# Reading a minibinder interface with an HPr phosphocarrier

Our target is an HPr family phosphocarrier from Cardiobacteriaceae.

Target sequence: MQEKNLTLNNPSGLHARPAKDFVQLAKGFEANVTIVKDGNEYNGKSLMKLLQAGLSKGDQLVLKTDGADEADALEKLADYITNLAE

Starting binder: SEEAEAEFDKAFAEMTEALKNGDDAKAQKVVDGTKNKEVKDELQELYDYTMRGKALSPEAGRARIRKLD

Predicted structure:
Amino acid sequence: MQEKNLTLNNPSGLHARPAKDFVQLAKGFEANVTIVKDGNEYNGKSLMKLLQAGLSKGDQLVLKTDGADEADALEKLADYITNLAE
Amino acid sequence: SEEAEAEFDKAFAEMTEALKNGDDAKAQKVVDGTKNKEVKDELQELYDYTMRGKALSPEAGRARIRKLD
């Protein structure tokens, strides 16, 4: 299992469009993907759960990946979050 | 559950498409037709979010629909 602390810096946070793209990317990995916000865990492969998390600009989260490709998953998903422009 | 996730994904896409086409009644029917309560409640909140934007201005409504798409 690997994890990384991230801060959402983009104006919209992880709302519908970036959340859909994140989920699509996450589903390409075998690893389990979990986003932790304020001690609550959200399935990173579930659009509904990510929208319920309410991830906004300035929020701190922990990205967790656990599985055979966890290192690649963490890198790619963390890069996606870090490089969000909108 | 996997069934709830699949139901949400399908209904969210259908609701969003109806909203993009200006068919608010169809979008509400998609929400109303959802079986799982958690899924329906989330969809209703997203629908209401969009409707609140449209009540402010046409531009605010379009912006909120774009955030769902």

Every structure and outcome here is a computer model's prediction about binding, and none is measured.

## 1. p.Lys67Trp

We begin in the binder's fourth helix with p.Lys67Trp, and predicted affinity increases. The starting binder cannot be placed reliably, but now Trp67 lies against target His15, Leu51 and Gly54. It also hydrogen-bonds to the backbone of target Ser12, while its main chain bonds to that of Ala16. The broad indole ring plausibly supplies an anchor, and this mutant becomes our reference.

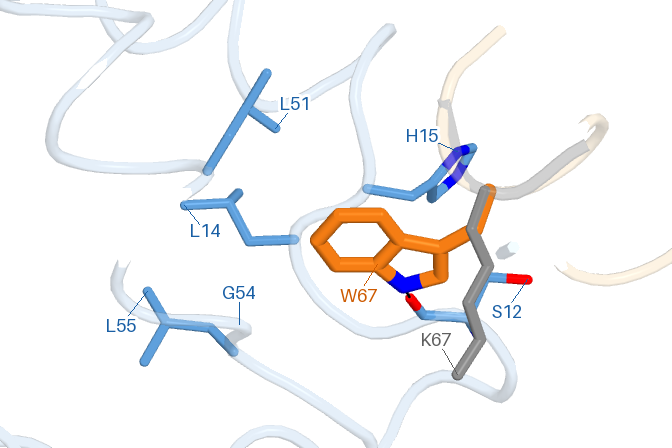
Here is p.Lys67Trp, old side chain gray and new orange, with target Ser12, Leu14, His15, Leu51, Gly54 and Leu55 in blue. Dashes in these pictures mark polar contacts in a single prediction; the discussion ignores those that don't recur across predictions.

## 2. p.Phe8Arg

In the first helix, p.Phe8Arg has a strongly negative predicted effect. Binder Phe8 nestles against target Leu47, Met48 and Leu51, whereas the mutant has no dependable binding position. That greasy patch is probably a costly place to bury a charge.

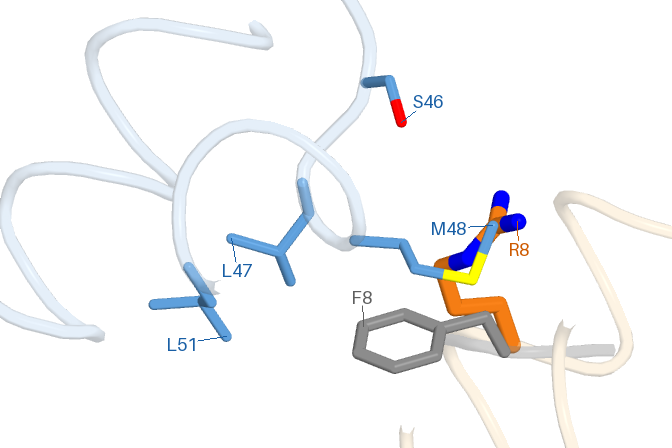
The change p.Phe8Arg is overlaid on the reference pose, beside target Ser46, Leu47, Met48 and Leu51.

## 3. p.Trp67Tyr

With p.Trp67Tyr, predicted affinity decreases. Tyrosine keeps the contact with target His15 and the main-chain bond to Ala16, but loses Ser12, Leu51 and Gly54. Being aromatic is apparently not enough: tryptophan's larger surface and ring NH may both matter.

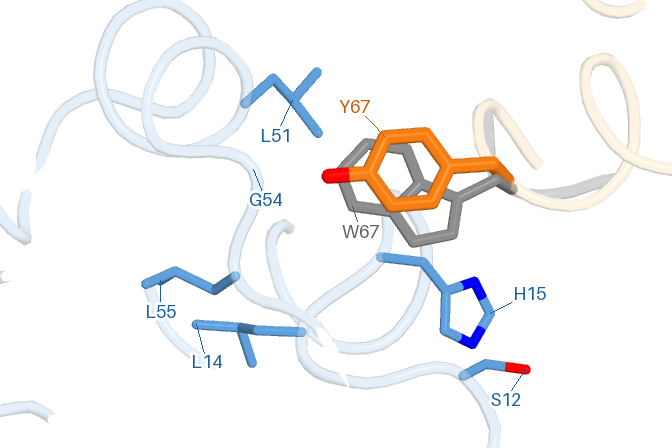
We see p.Trp67Tyr among target Ser12, Leu14, His15, Leu51, Gly54 and Leu55.

## 4. p.Asp69Trp

At the binder's tail, the predicted effect of p.Asp69Trp is negative. Aspartate forms a salt bridge with target Arg17; with tryptophan, the binder's placement becomes uncertain. Losing the charge pair is a likely reason.

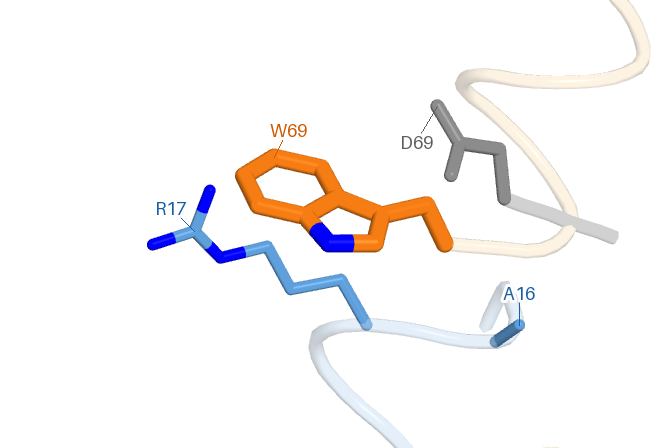
Target Ala16 and Arg17 appear beside p.Asp69Trp.

## 5. p.Glu5His

Back in the first helix, p.Glu5His decreases predicted affinity sharply. Binder Glu5 rests against target Ser46 and hydrogen-bonds to it, while the mutant yields no convincing complex. Histidine may lack the reach and charge to replace that carboxylate.

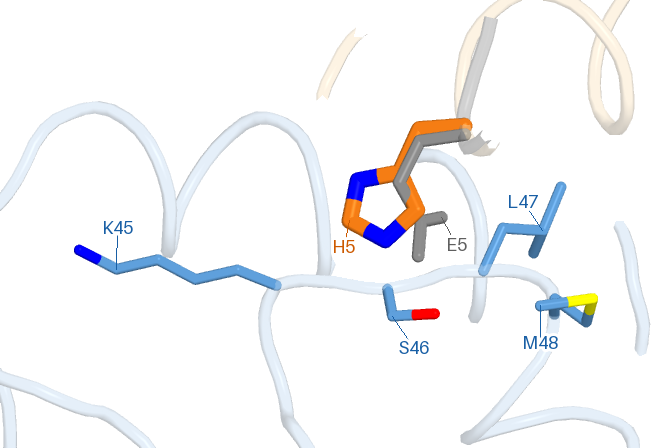
This overlay on the reference pose shows p.Glu5His with target Lys45, Ser46, Leu47 and Met48.

## 6. p.Glu5Phe and p.Arg66Glu

Pair p.Glu5Phe with p.Arg66Glu, and the predicted effect is strongly negative. No reliable arrangement emerges. Phenylalanine cannot make glutamate's hydrogen bond to target Ser46, whereas Arg66, in the binder's fourth helix, only grazes target His15 in the reference. We may suspect position 5, but cannot separate the changes.

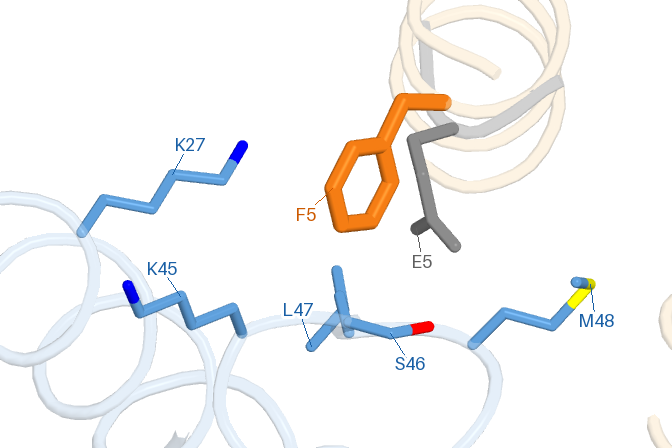
Superposed on the reference pose, p.Glu5Phe appears with target Lys27, Lys45, Ser46, Leu47 and Met48.

## 7. p.Leu56Glu

In the third helix, p.Leu56Glu leaves predicted affinity essentially unchanged. Neither side chain consistently meets the target, which presumably explains why a new charge matters so little. The reference keeps leucine.

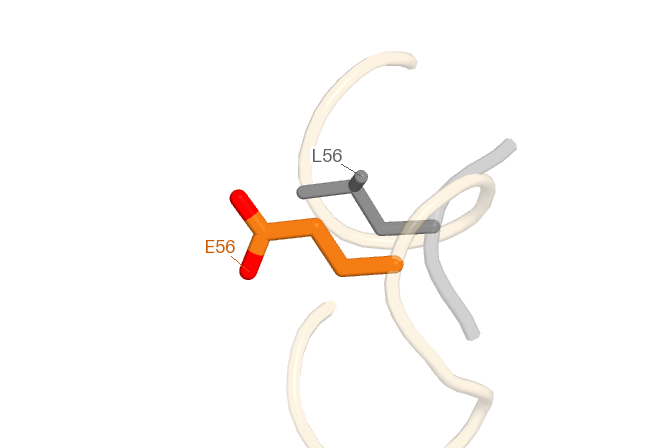
Here is p.Leu56Glu, with no target residue near enough to draw.

## 8. p.Glu42Ile and p.Tyr49Lys

Two third-helix changes, p.Glu42Ile and p.Tyr49Lys, together increase predicted affinity greatly. Isoleucine gives up glutamate's hydrogen bond to target Gln52 but still sits against Met48 and Gln52. Binder Lys49 just brushes Gln52, where tyrosine has no lasting contact. Meanwhile, binder Val39 replaces Glu38 against target Met48, and binder Phe12 leaves target Leu47.

A nonpolar neighbor may suit Met48 better, though neither change is tested alone. We carry both into the new reference.

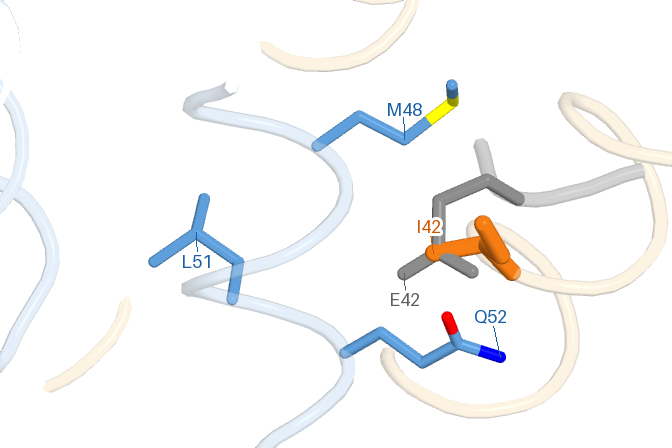
We see p.Glu42Ile with target Met48, Leu51 and Gln52.

## 9. p.Lys49Arg and p.Trp67Thr

Combining p.Lys49Arg with p.Trp67Thr brings a large decrease in predicted affinity. Binder position 49 loses only its glancing contact with target Gln52. Threonine keeps target His15, but loses Ser12, Leu14, Leu51 and Gly54, and the main-chain bond moves from Ala16 to Arg17. Binder Phe12 also parts from Ala16. Removing the indole looks the likelier cause, consistent with the tyrosine mutant.

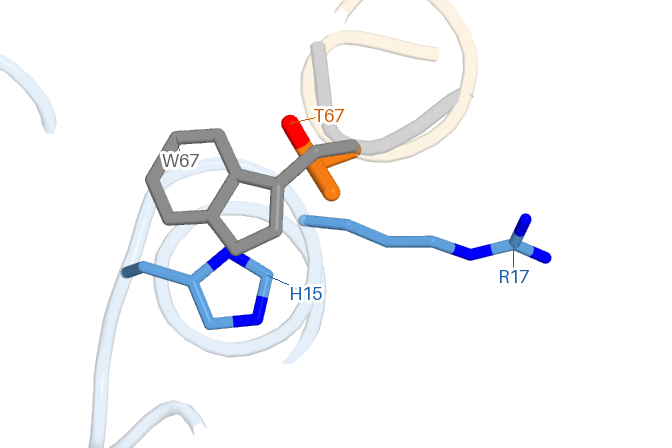
Target His15 and Arg17 accompany p.Trp67Thr, with the reference overlaid on the new pose.

## 10. p.Val39Ala

The predicted effect of p.Val39Ala, in the third helix, is roughly neutral. Alanine hardly reaches valine's partner, target Met48. However, binder Glu38 now leans on that methionine and binder Asp69 regains its salt bridge with target Arg17, perhaps compensating. We keep valine.

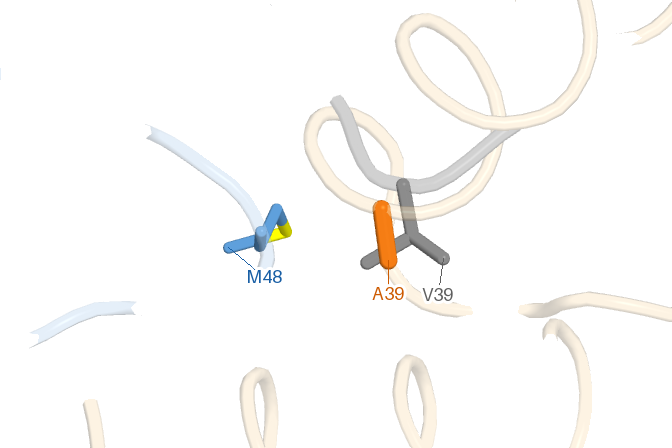
This view shows p.Val39Ala beside target Met48.

## 11. p.Glu38Val

One residue earlier, p.Glu38Val has a strongly negative predicted effect. Glutamate pairs with target Lys49, whereas valine merely skims Gln52, and binder Val39 loses target Met48 too. This spot seems to need an acid opposite the lysine.

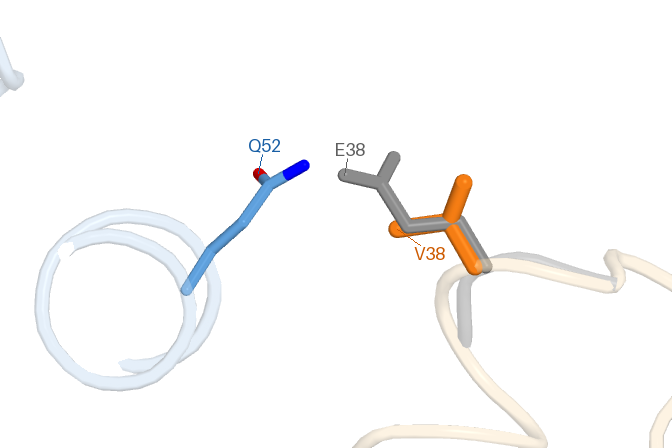
With the reference overlaid on the new pose, p.Glu38Val appears near target Gln52.

## 12. p.Phe8Trp

Enlarge the ring with p.Phe8Trp, and predicted affinity decreases steeply. Tryptophan still meets target Leu47, Met48 and Leu51, but the binder shifts. Its Phe12 trades target Ala16 for Leu47, its Val39 loses Met48, and its Trp67 loses the bond to Ser12. Extra bulk here appears to disturb the fit elsewhere.

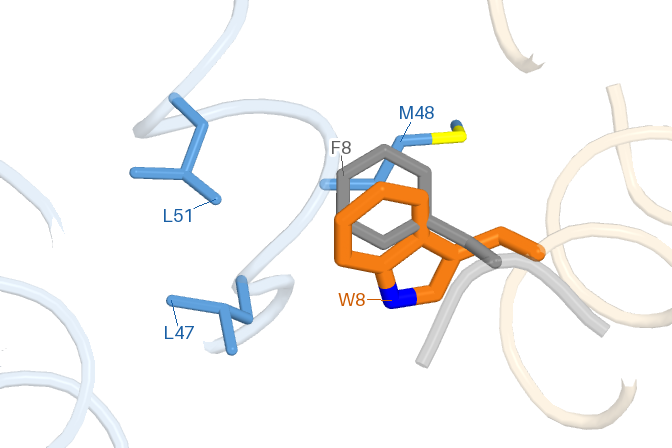
Here p.Phe8Trp faces target Leu47, Met48 and Leu51.

## 13. p.Glu5Gln

For p.Glu5Gln, the predicted effect is negative. Glutamine loses the hydrogen bond to target Ser46 and only lightly touches Ser46, Leu47 and Met48. Since its size resembles glutamate's, the missing negative charge is the natural suspect.

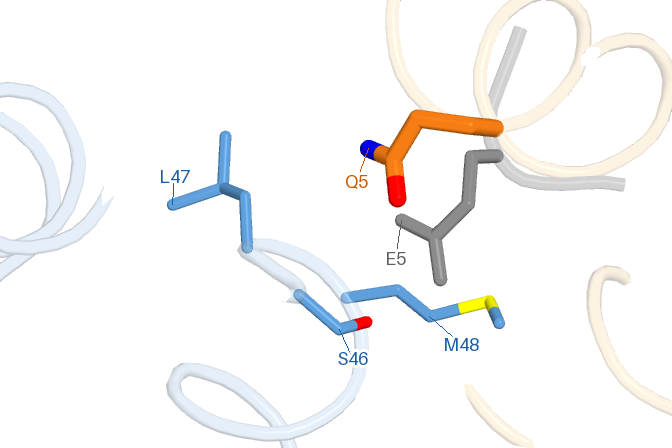
We see p.Glu5Gln alongside target Ser46, Leu47 and Met48.

## 14. p.Leu46Phe

In the third helix, p.Leu46Phe decreases predicted affinity substantially. Leucine touches target Leu51, while phenylalanine meets Ala16 in a shifted complex. Binder Glu5, Phe12 and Val39 lose their packing against target Ser46, Ala16 and Met48, respectively. Phe12 gains target Leu47 and binder Glu38 hydrogen-bonds to target Gln52, apparently without compensating. The ring may simply be too bulky.

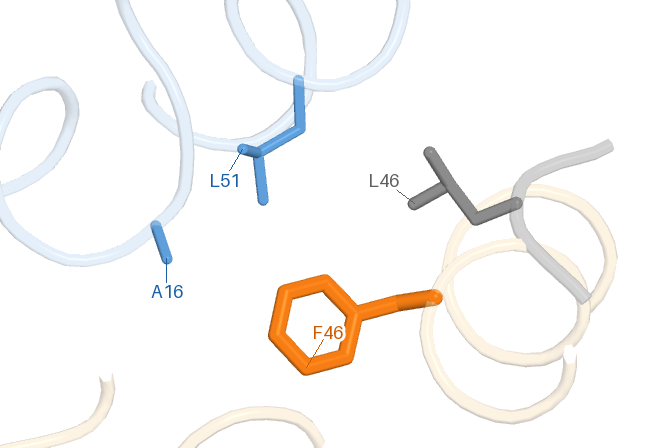
Target Ala16 and Leu51 are drawn with p.Leu46Phe.

## 15. p.Glu5Lys

Reversing a charge with p.Glu5Lys gives a strongly negative predicted effect. The bond to target Ser46 disappears, lysine finds no stable partner, and the binder moves, its Val39 leaving target Met48. Again, this suggests a preference for the carboxylate.

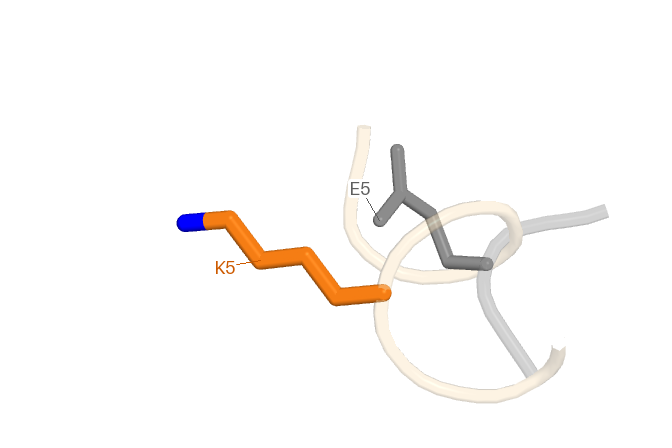
The reference is overlaid on the new pose for p.Glu5Lys, with no target residue close enough to show.

## 16. p.Asp9Val

With p.Asp9Val in the first helix, predicted affinity increases. Both side chains only graze target Leu47, so their own contacts do not explain it. Binder Glu5, however, gains a hydrogen bond to the Leu47 backbone, suggesting an indirect benefit. This mutant becomes the reference.

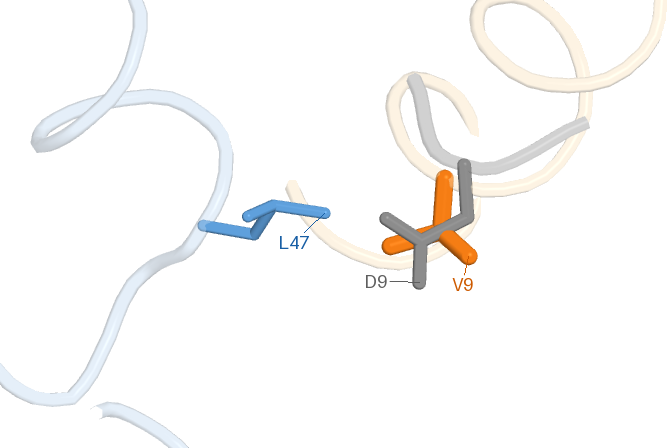
This view shows p.Asp9Val near target Leu47.

## 17. p.Glu5Gln and p.Leu68Arg

Together, p.Glu5Gln and p.Leu68Arg decrease predicted affinity sharply. In the reference, binder Glu5 bonds to target Ser46 and Leu47, while Leu68, in the fourth helix, scarcely reaches target Ala16. The mutant cannot be positioned with confidence. Glutamine alone is unfavorable in an earlier reference, but we cannot apportion this larger loss.

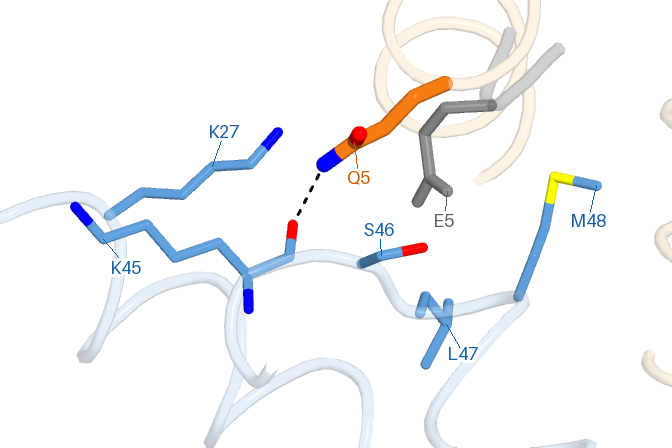
Here p.Glu5Gln appears with target Lys27, Lys45, Ser46, Leu47 and Met48.

## What this target wants

Our best design overall is mutant 16, carrying p.Asp9Val, p.Glu42Ile, p.Tyr49Lys and p.Lys67Trp. Its modelled interface is confident, and its predicted affinity is far above the starting binder's.

Final binder: SEEAEAEFVKAFAEMTEALKNGDDAKAQKVVDGTKNKEVKDILQELYDKTMRGKALSPEAGRARIRWLD

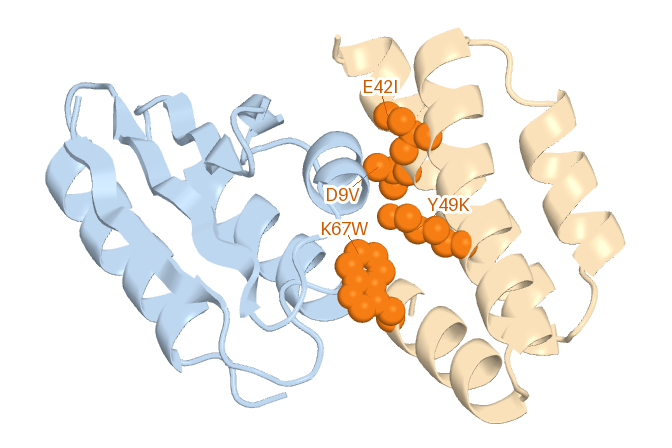
The whole final complex has the target in pale blue, the binder in pale orange and the changed side chains as orange spheres.

So what do the predictions favor? First comes a closely fitted nonpolar center: binder Phe8 against target Leu47, Met48 and Leu51, with binder Phe12 against Ala16 and Leu51. Binder Ile42 and the more forgiving Val39 cover Met48, although isoleucine's benefit is seen only alongside binder Lys49. At position 67 they favor tryptophan, which spans target His15, Leu51 and Gly54 while bonding to Ser12. At position 9 they prefer valine to aspartate.

Around that center they favor well-placed acids on the binder: Glu5 for target Ser46 and the Leu47 backbone, Glu38 for target Lys49, and Asp69 for target Arg17. They argue against replacing those acids, shrinking Trp67, putting a positive charge at position 8, or adding bulk at positions 8 and 46.